Biochemist: How does a nanobody grip a surface where greasy side chains sit among carboxylates? Covering the first sheds water favorably, but burying the second is costly without polar partners.

Structural biologist: That is the problem at this largely helical site on an ATP-binding region ATPase domain protein from Desulfovibrionaceae. All structures and binding outcomes here are computed, not measured.

Biochemist: The target sequence is: MIRKVFETISLPGDSRRLAKDVVEYLGGHLSDPDALHDLDIILTEACANVCRHAYGGAAGRLQVRLTVNTGRYVELEIVDWGKGFAADARFENPGPDSEGGRGLYIMRMLSSDCQVHRRNGENVVFIHKDIGRARWKS

The starting nanobody is: EVQLVESGGGLVQPGGSLTLSCAASGFTVSDSLMAWYRQAPGKKRELVAYIYIDGYRRYMKSVKGRFTISRDNAKNSVYLQMNSLRAEDTAVYYCAAYDFADQMLYWGQGTLVTVSS

Computed backbone of the complex, before any changes:
């Protein structure tokens, strides 16, 4: 099991570069461009949420914590230390028309599981994506 | 006002072809992730294909090689060419758009495709 941490500041250019770096790293492990493209979209949206919402327009820390379970799955945690996700925001089980406007719907659509946590001063978007055994580089 | 209008569904025999169309208004399709979903009775809605803003196309495994997603920016429209249709492709097909600027997901009303002899 591989664990790796990427970090930058929450400016649009820097956050896009971080997302690209994570996808490029995963390109060494995954042989399926579709999974890599799904993860690129997920990372782009999750990092954009930090830039838009976490620090009130200012720059702050943005971290991606990567877990690779070779042959099984990839997990991401997109982490910030801002006031980000409102603590009292409501996430109900939405129908197709009730997207919350925070990009979580697209991330849930392209992953196996997507959860949002606030813990120990961290805002965390957690992504789990099952990757079929045949879609890994040896 | 954002609208997605699907057309082109119908009854077709196995091995046949259909083209689904999605006409978009209220936004520019090339600035969005455009997708086709389908939902068979009693099943969860599933992603069939998407075309990303840079033109990258992704397909679910069971349709790869048979279906083609495409985009016509001049007509602000997205298409799904479905070839070699099978009974398992029977479903309501939905056009969907994810707008990265407002982070909203928009759906069409769906068009029924029935593959039956």
């Amino acid at each position: 099991m591989i664990r790796k941490v990427f970090e930058t500041i929450s400016l649009p250019g820097d956050s896009r570069r971080l997302a690209k770096d994570v996808v490029e790293y995963l390109g060494g492990h995954l042989s399926d461009p579709d999974a890599l493209h799904d993860l690129d979209i997920i990372l782009t949206e999750a990092c954009a949420n930090v830039c838009r919402h976490a620090y009130g327009g200012a720059a702050g820390r943005l971290q991606v914590r990567l877990t690779v379970n070779t042959g099984r799955y990839v997990e991401l945690e997109i982490v910030d230390w801002g006031k980000g996700f409102a603590a009292d925001a409501r996430f109900e089980n939405p129908g197709p028309d009730s997207e919350g406007g925070r990009g979580l719907y697209i991330m849930r659509m392209l992953s196996s599981d997507c959860q949002v946590h606030r813990r120990n001063g961290e805002n965390v978007v957690f992504i789990h994506k099952d990757i079929g055994r045949a879609r890994w580089k040896s | 006002e954002v609208q997605l209008v699907e057309s082109g569904g119908g009854l077709v025999q196995p091995g046949g072809s259909l083209t689904l169309s999605c006409a978009a208004s209220g936004f520019t399709v090339s600035d969005s992730l455009m997708a086709w979903y389908r939902q068979a009775p009693g099943k969860k809605r599933e992603l069939v294909a998407y075309i990303y803003i840079d033109g990258y196309r992704r397909y679910m495994k069971s349709v790869k090689g048979r279906f083609t997603i495409s985009r016509d920016n001049a007509k602000n429209s997205v298409y799904l060419q479905m070839n070699s249709l099978r009974a398992e492709d029977t479903a309501v097909y939905y056009c969907a758009a994810y707008d990265f600027a407002d982070q909203m997901l928009y759906w069409g009303q769906g068009t029924l495709v029935t593959v039956s002899s």

Numbering runs sequentially along each chain, without an antibody scheme. In the binder's CDR1, Leu33 rests against target Ile41 and Ile106. What happens to binding with tyrosine in place of Leu33?

Structural biologist: Predicted binding stays about level. Tyrosine touches the same isoleucines, so the larger ring seems to add little, although binder Gln103 gains a hydrogen bond to target His53. Leucine stays.

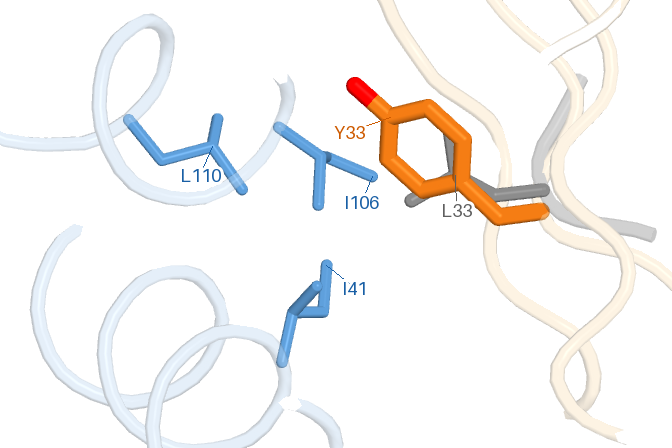
Tyrosine in place of Leu33, with the old side chain gray, the new one orange, and target Ile41, Ile106 and Leu110 blue. Each close-up shows one of several predicted models, with close polar atoms joined by dashes; the text follows the consensus of the predictions, so the two can differ.

Biochemist: In CDR3, Tyr98 hydrogen-bonds to target Glu45 and lies against it, Gly103 and Ile106. Binder Phe100 also touches Glu45, and its backbone bonds to target Arg52. What is the net effect of glutamate in place of Tyr98 and leucine in place of Phe100?

Structural biologist: A predicted net gain, making this the best design so far. The local contacts don't explain it: Glu98 sits near the like charge of target Glu45, which Leu100 only grazes. Elsewhere, binder Tyr37, Tyr50 and Gln103 pick up target Tyr105, Leu110 and Ala48, respectively. The interface may settle better overall, but neither mutation can be credited alone.

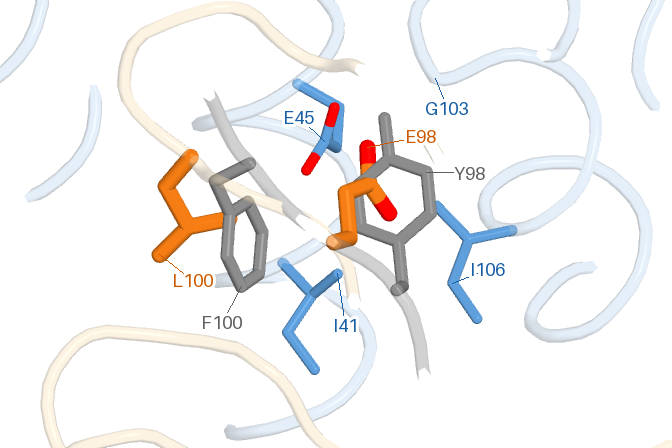
Glutamate in place of Tyr98 and leucine in place of Phe100, with target Ile41, Glu45, Gly103 and Ile106.

Biochemist: In that loop, Asp102 brushes target Arg52 and Arg102, while Gln103 hydrogen-bonds to target Glu45 and Asn49 and touches Ala48 and Arg102. Is glutamate in place of Asp102, with histidine in place of Gln103, beneficial, detrimental or neutral?

Structural biologist: Neutral in the prediction, so neither is kept. His103 still bonds to target Glu45, and a backbone bond to target Arg52 appears at binder Glu102 as one disappears at Ala101. It looks like an even trade.

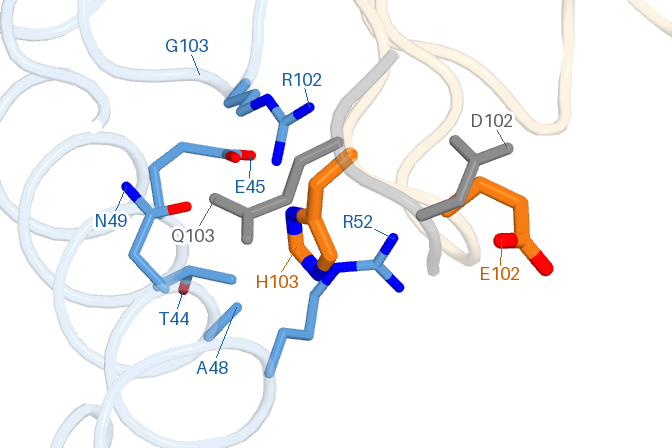
Glutamate in place of Asp102 and histidine in place of Gln103, with target Glu45, Ala48, Asn49 and Arg52.

Biochemist: The binder's Leu105, also in CDR3, leans on the target's Tyr105. How does binding respond to tryptophan in place of Leu105?

Structural biologist: It is predicted to improve, and the mutation carries forward. Tryptophan lies against target Arg102 and Ile106, where its broad ring plausibly covers more nonpolar surface. Other contacts also appear, including binder Leu47 against target Met109.

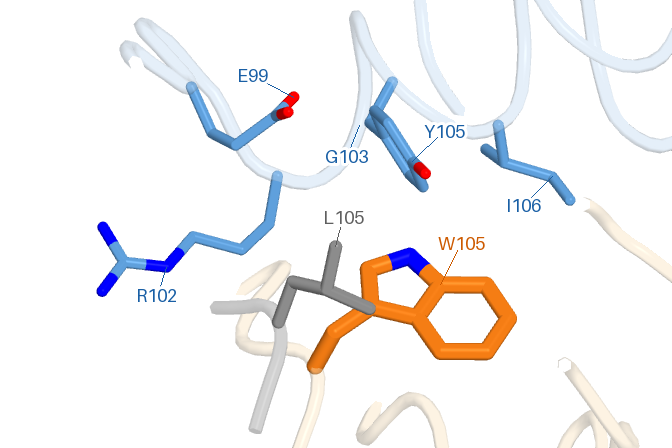
Tryptophan in place of Leu105, with target Arg102, Tyr105 and Ile106.

Biochemist: Arg58 in CDR2 forms salt bridges with target Asp34 and Asp38, though near target Lys129. Binder Leu100 skims target Thr44 and Glu45. What is the net result of histidine in place of Arg58 and glutamine in place of Leu100?

Structural biologist: A large predicted loss, with no reliable placement of the binder. Shorter, mostly uncharged histidine probably cannot sustain those salt bridges, though the glutamine may contribute. Both are dropped.

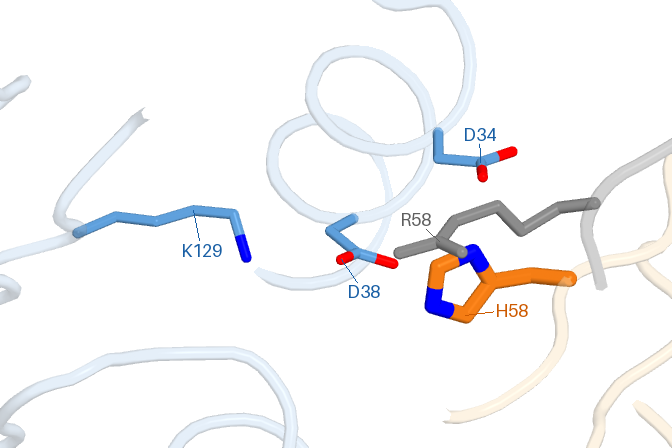
Histidine in place of Arg58, with target Asp34, Asp38 and Lys129.

Biochemist: Tyr50 in CDR2 contacts target His37, Ile41 and Leu110, and hydrogen-bonds to the side chain and backbone of target Asp38. Which label fits isoleucine in place of Tyr50?

Structural biologist: Strongly detrimental, by prediction, so tyrosine stays. There is no trustworthy bound structure to inspect, but isoleucine presumably lacks the reach and polar tip this spot needs.

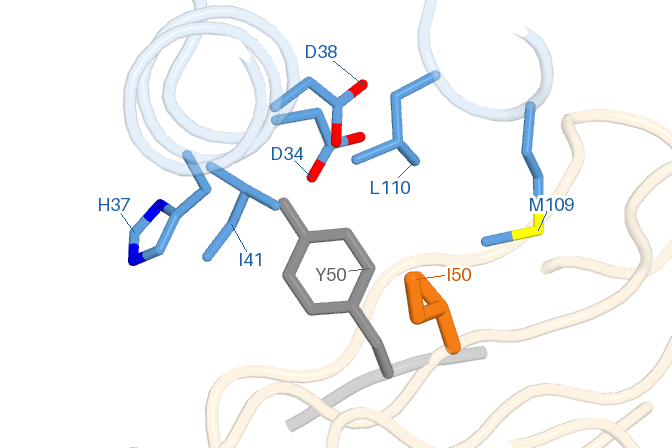
Isoleucine in place of Tyr50, with target His37, Asp38, Ile41 and Leu110.

Biochemist: Tyr56 in CDR2 covers target Pro33, Asp34 and His37 and hydrogen-bonds to Asp34. Ala101 in CDR3 has no consistent partner. What happens with threonine in place of Tyr56 and glutamate in place of Ala101?

Structural biologist: Binding is expected to deteriorate sharply, and the binder's position becomes uncertain. Losing the ring could be responsible, as could adding negative charge near an acidic site. Neither mutation is retained.

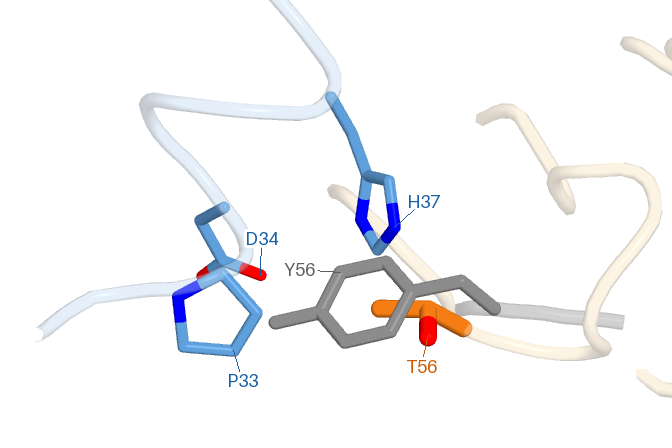
Threonine in place of Tyr56, with target Pro33, Asp34 and His37.

Biochemist: Binder Asp102 now makes only glancing contact with target Arg52. What is the net effect of threonine in place of Asp102?

Structural biologist: Essentially none is predicted, and aspartate stays. Threonine bonds to target Arg52 through its backbone, suggesting that the side chain matters little here.

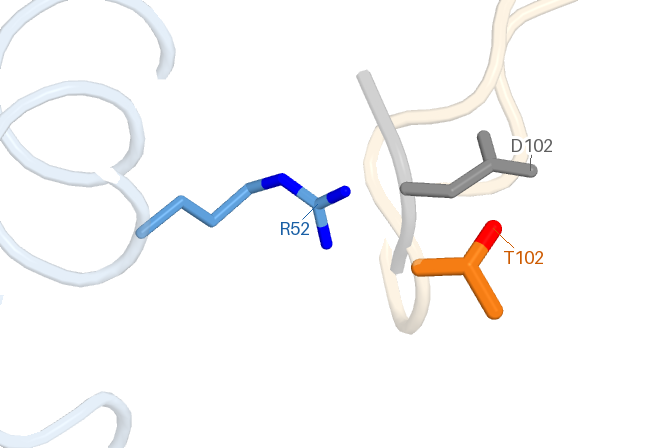
Threonine in place of Asp102, with target Arg52.

Biochemist: The binder's Tyr52, in CDR2, sits against target His37, Asp40 and Ile41. How would you label tryptophan in place of Tyr52?

Structural biologist: Neutral, as modelled, leaving the best design so far unchanged. Tryptophan keeps those contacts, reaches target Thr44 and hydrogen-bonds to Asp40. The cost of accommodating its bulk may offset the additions.

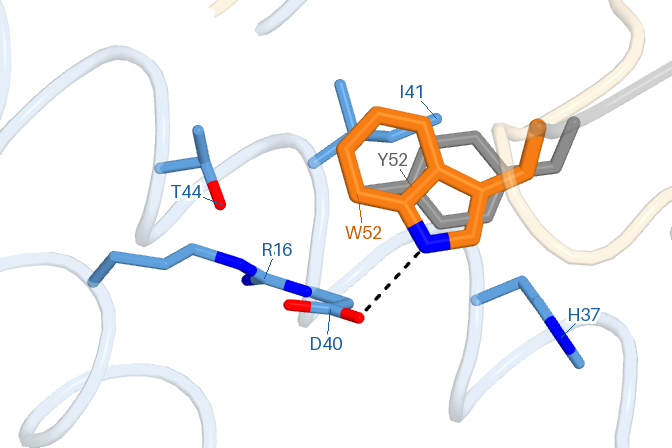
Tryptophan in place of Tyr52, with target His37, Asp40, Ile41 and Thr44.

Biochemist: Binder Ala101 still lacks a steady partner, and Trp105 rests on target Arg102 and Ile106. What happens with methionine in place of Ala101 and glutamate in place of Trp105?

Structural biologist: Predicted binding deteriorates, so both are discarded. Met101 touches target Arg16, and binder Glu105 and Glu98 form salt bridges with target Arg102. However, Glu105 loses the contact with target Ile106 and approaches negatively charged Glu45. Those costs may outweigh the bridges, though methionine's share is unresolved.

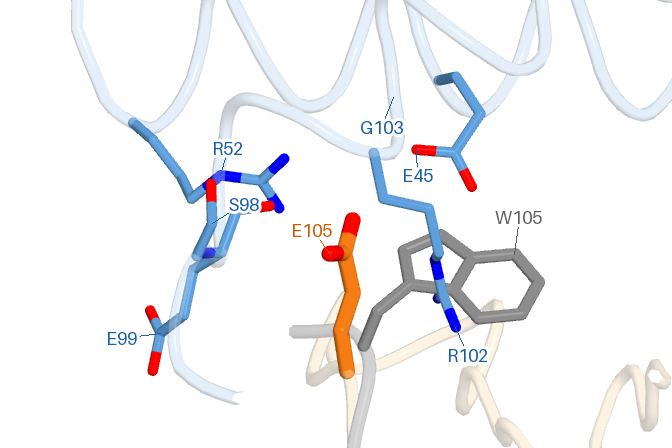
Glutamate in place of Trp105, with the old binder laid onto the new pose beside target Glu45 and Arg102.

Biochemist: Binder Tyr50 has its ring against target His37, Ile41 and Leu110, and its hydroxyl at Asp38. On balance, what comes of phenylalanine in place of Tyr50?

Structural biologist: A large net loss in computed binding, so tyrosine remains. The binder shifts, and phenylalanine lies among target Ile41, Ile106, Met109 and Leu110, without the Asp38 bonds. Binder Tyr52 and Tyr56 lose contact with target Asp40 and Pro33, respectively. Since only the hydroxyl is removed, it probably holds the interface in register.

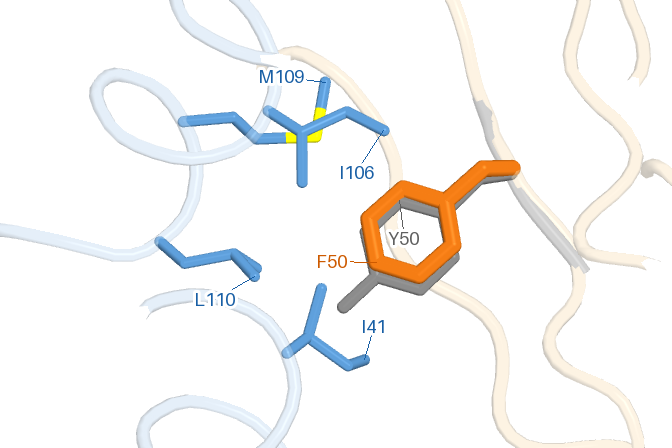
Phenylalanine in place of Tyr50, with the old binder laid onto the new pose beside target Ile41, Ile106, Met109 and Leu110.

Biochemist: Binder Tyr52 touches target His37, Asp40 and Ile41 without a hydrogen bond. Is histidine in place of Tyr52 beneficial, detrimental or neutral?

Structural biologist: Beneficial in the prediction, giving the best design so far. Histidine stays against target His37 and Ile41 and hydrogen-bonds to Asp40. Tryptophan makes such a bond without benefit, so the advantage may lie in offering it from a compact ring.

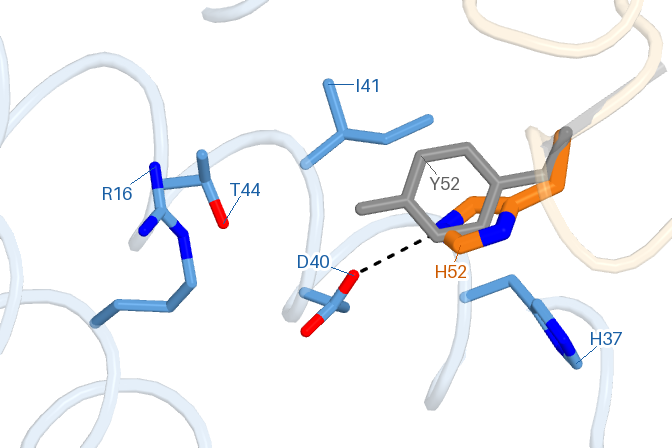
Histidine in place of Tyr52, with target His37, Asp40 and Ile41.

Biochemist: In this design, binder Tyr50 still bonds to target Asp38 beside His37, Ile41 and Leu110. What does lysine in place of Tyr50 do to binding?

Structural biologist: It is predicted to deteriorate greatly, with no dependable bound arrangement, and lysine is rejected. An amine could pair with aspartate in principle, but a flexible charged chain apparently cannot replace a rigid ring bearing a hydroxyl.

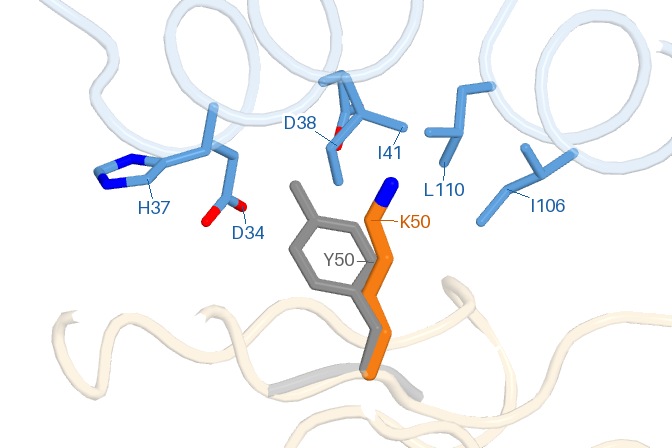
Lysine in place of Tyr50, with the variant laid onto the earlier design's pose beside target His37, Asp38, Ile41 and Leu110.

Biochemist: Binder His52 engages target His37, Asp40 and Ile41, while Met104 in CDR3 has no lasting contact. What is the net effect of glutamine in place of His52 and tryptophan in place of Met104?

Structural biologist: A large predicted loss, so neither carries forward. Glutamine keeps only target Ile41, binder Asp54 loses its hydrogen bond to target His37, and Trp104 meets target Gly100 and Gly101. A weakened CDR2 network is a plausible cause, but the added bulk could also hurt.

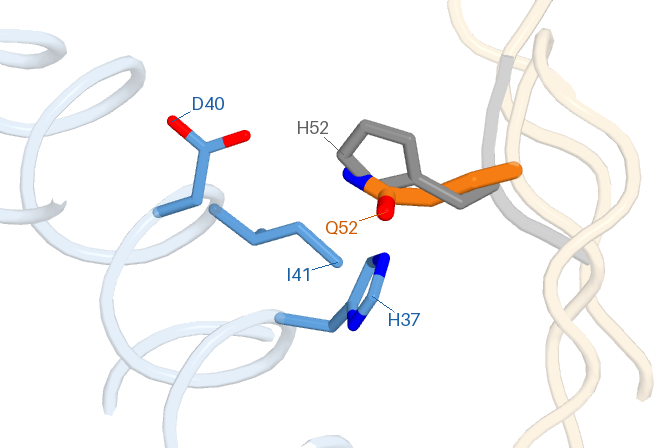
Glutamine in place of His52, with target His37, Asp40 and Ile41.

Biochemist: In the best design so far, Asp54 in CDR2 bonds to target His37. Binder Trp105 touches target Arg102 and Ile106, bonding to Glu45 and, through its own backbone, to Arg102. Which label suits leucine in place of Asp54 with leucine in place of Trp105?

Structural biologist: Strongly detrimental, as computed, and both are set aside. No convincing complex emerges. Leucine at 105 already ranks below tryptophan but allows a bound structure in earlier designs, so losing Asp54 may add to the damage.

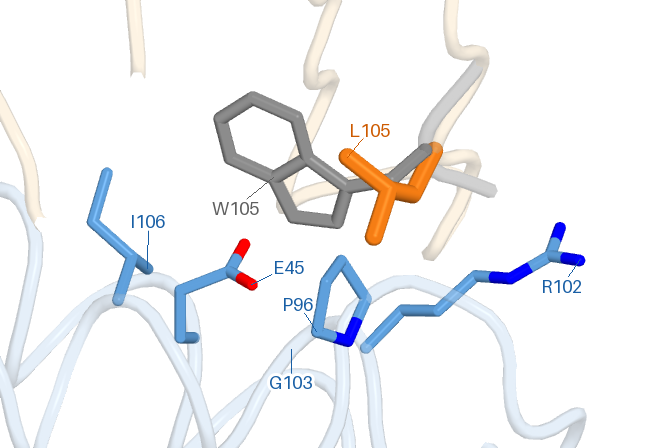
Leucine in place of Trp105, with the variant laid onto the earlier design's pose beside target Glu45, Arg102 and Ile106.

Biochemist: Which design ranks best overall?

Structural biologist: The one with histidine in place of Tyr52, glutamate in place of Tyr98, leucine in place of Phe100 and tryptophan in place of Leu105. Its predicted binding is far better than the starting design's, and its interface is confidently modelled.

Its sequence is: EVQLVESGGGLVQPGGSLTLSCAASGFTVSDSLMAWYRQAPGKKRELVAYIHIDGYRRYMKSVKGRFTISRDNAKNSVYLQMNSLRAEDTAVYYCAAEDLADQMWYWGQGTLVTVSS

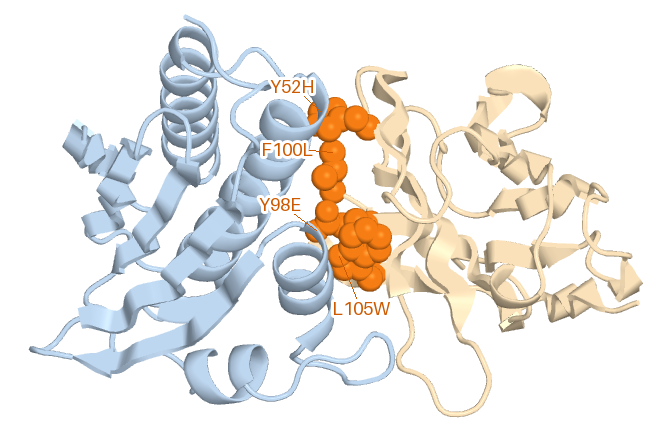
The whole final complex, with the target pale blue, the binder pale orange and side chains that differ from the start as orange spheres.

Biochemist: So what does this target want from a binder?

Structural biologist: The predictions favor rings that combine packing with hydrogen bonding. The clearest cases are binder Tyr50 at target Asp38 and Ile41, compact His52 at target Asp40, and broad Trp105 at target Glu45, Arg102 and Ile106. They also favor keeping binder Asp54, Tyr56 and positively charged Arg58 around target Asp34, His37 and Asp38, although that evidence comes from paired mutations. Binder Glu98 and Leu100 are likewise supported only as a pair. Framework Tyr37 and Leu47 cover target Tyr105, Met109 and Leu110, while binder positions 33, 102 and 103 tolerate the alternatives tried.

The predictions argue against removing the hydroxyl or ring of binder Tyr50 and, less directly, against trading the rings at 52, 56 or 105 for nonaromatic side chains. Extra contacts, even salt bridges, do not by themselves ensure better predicted binding.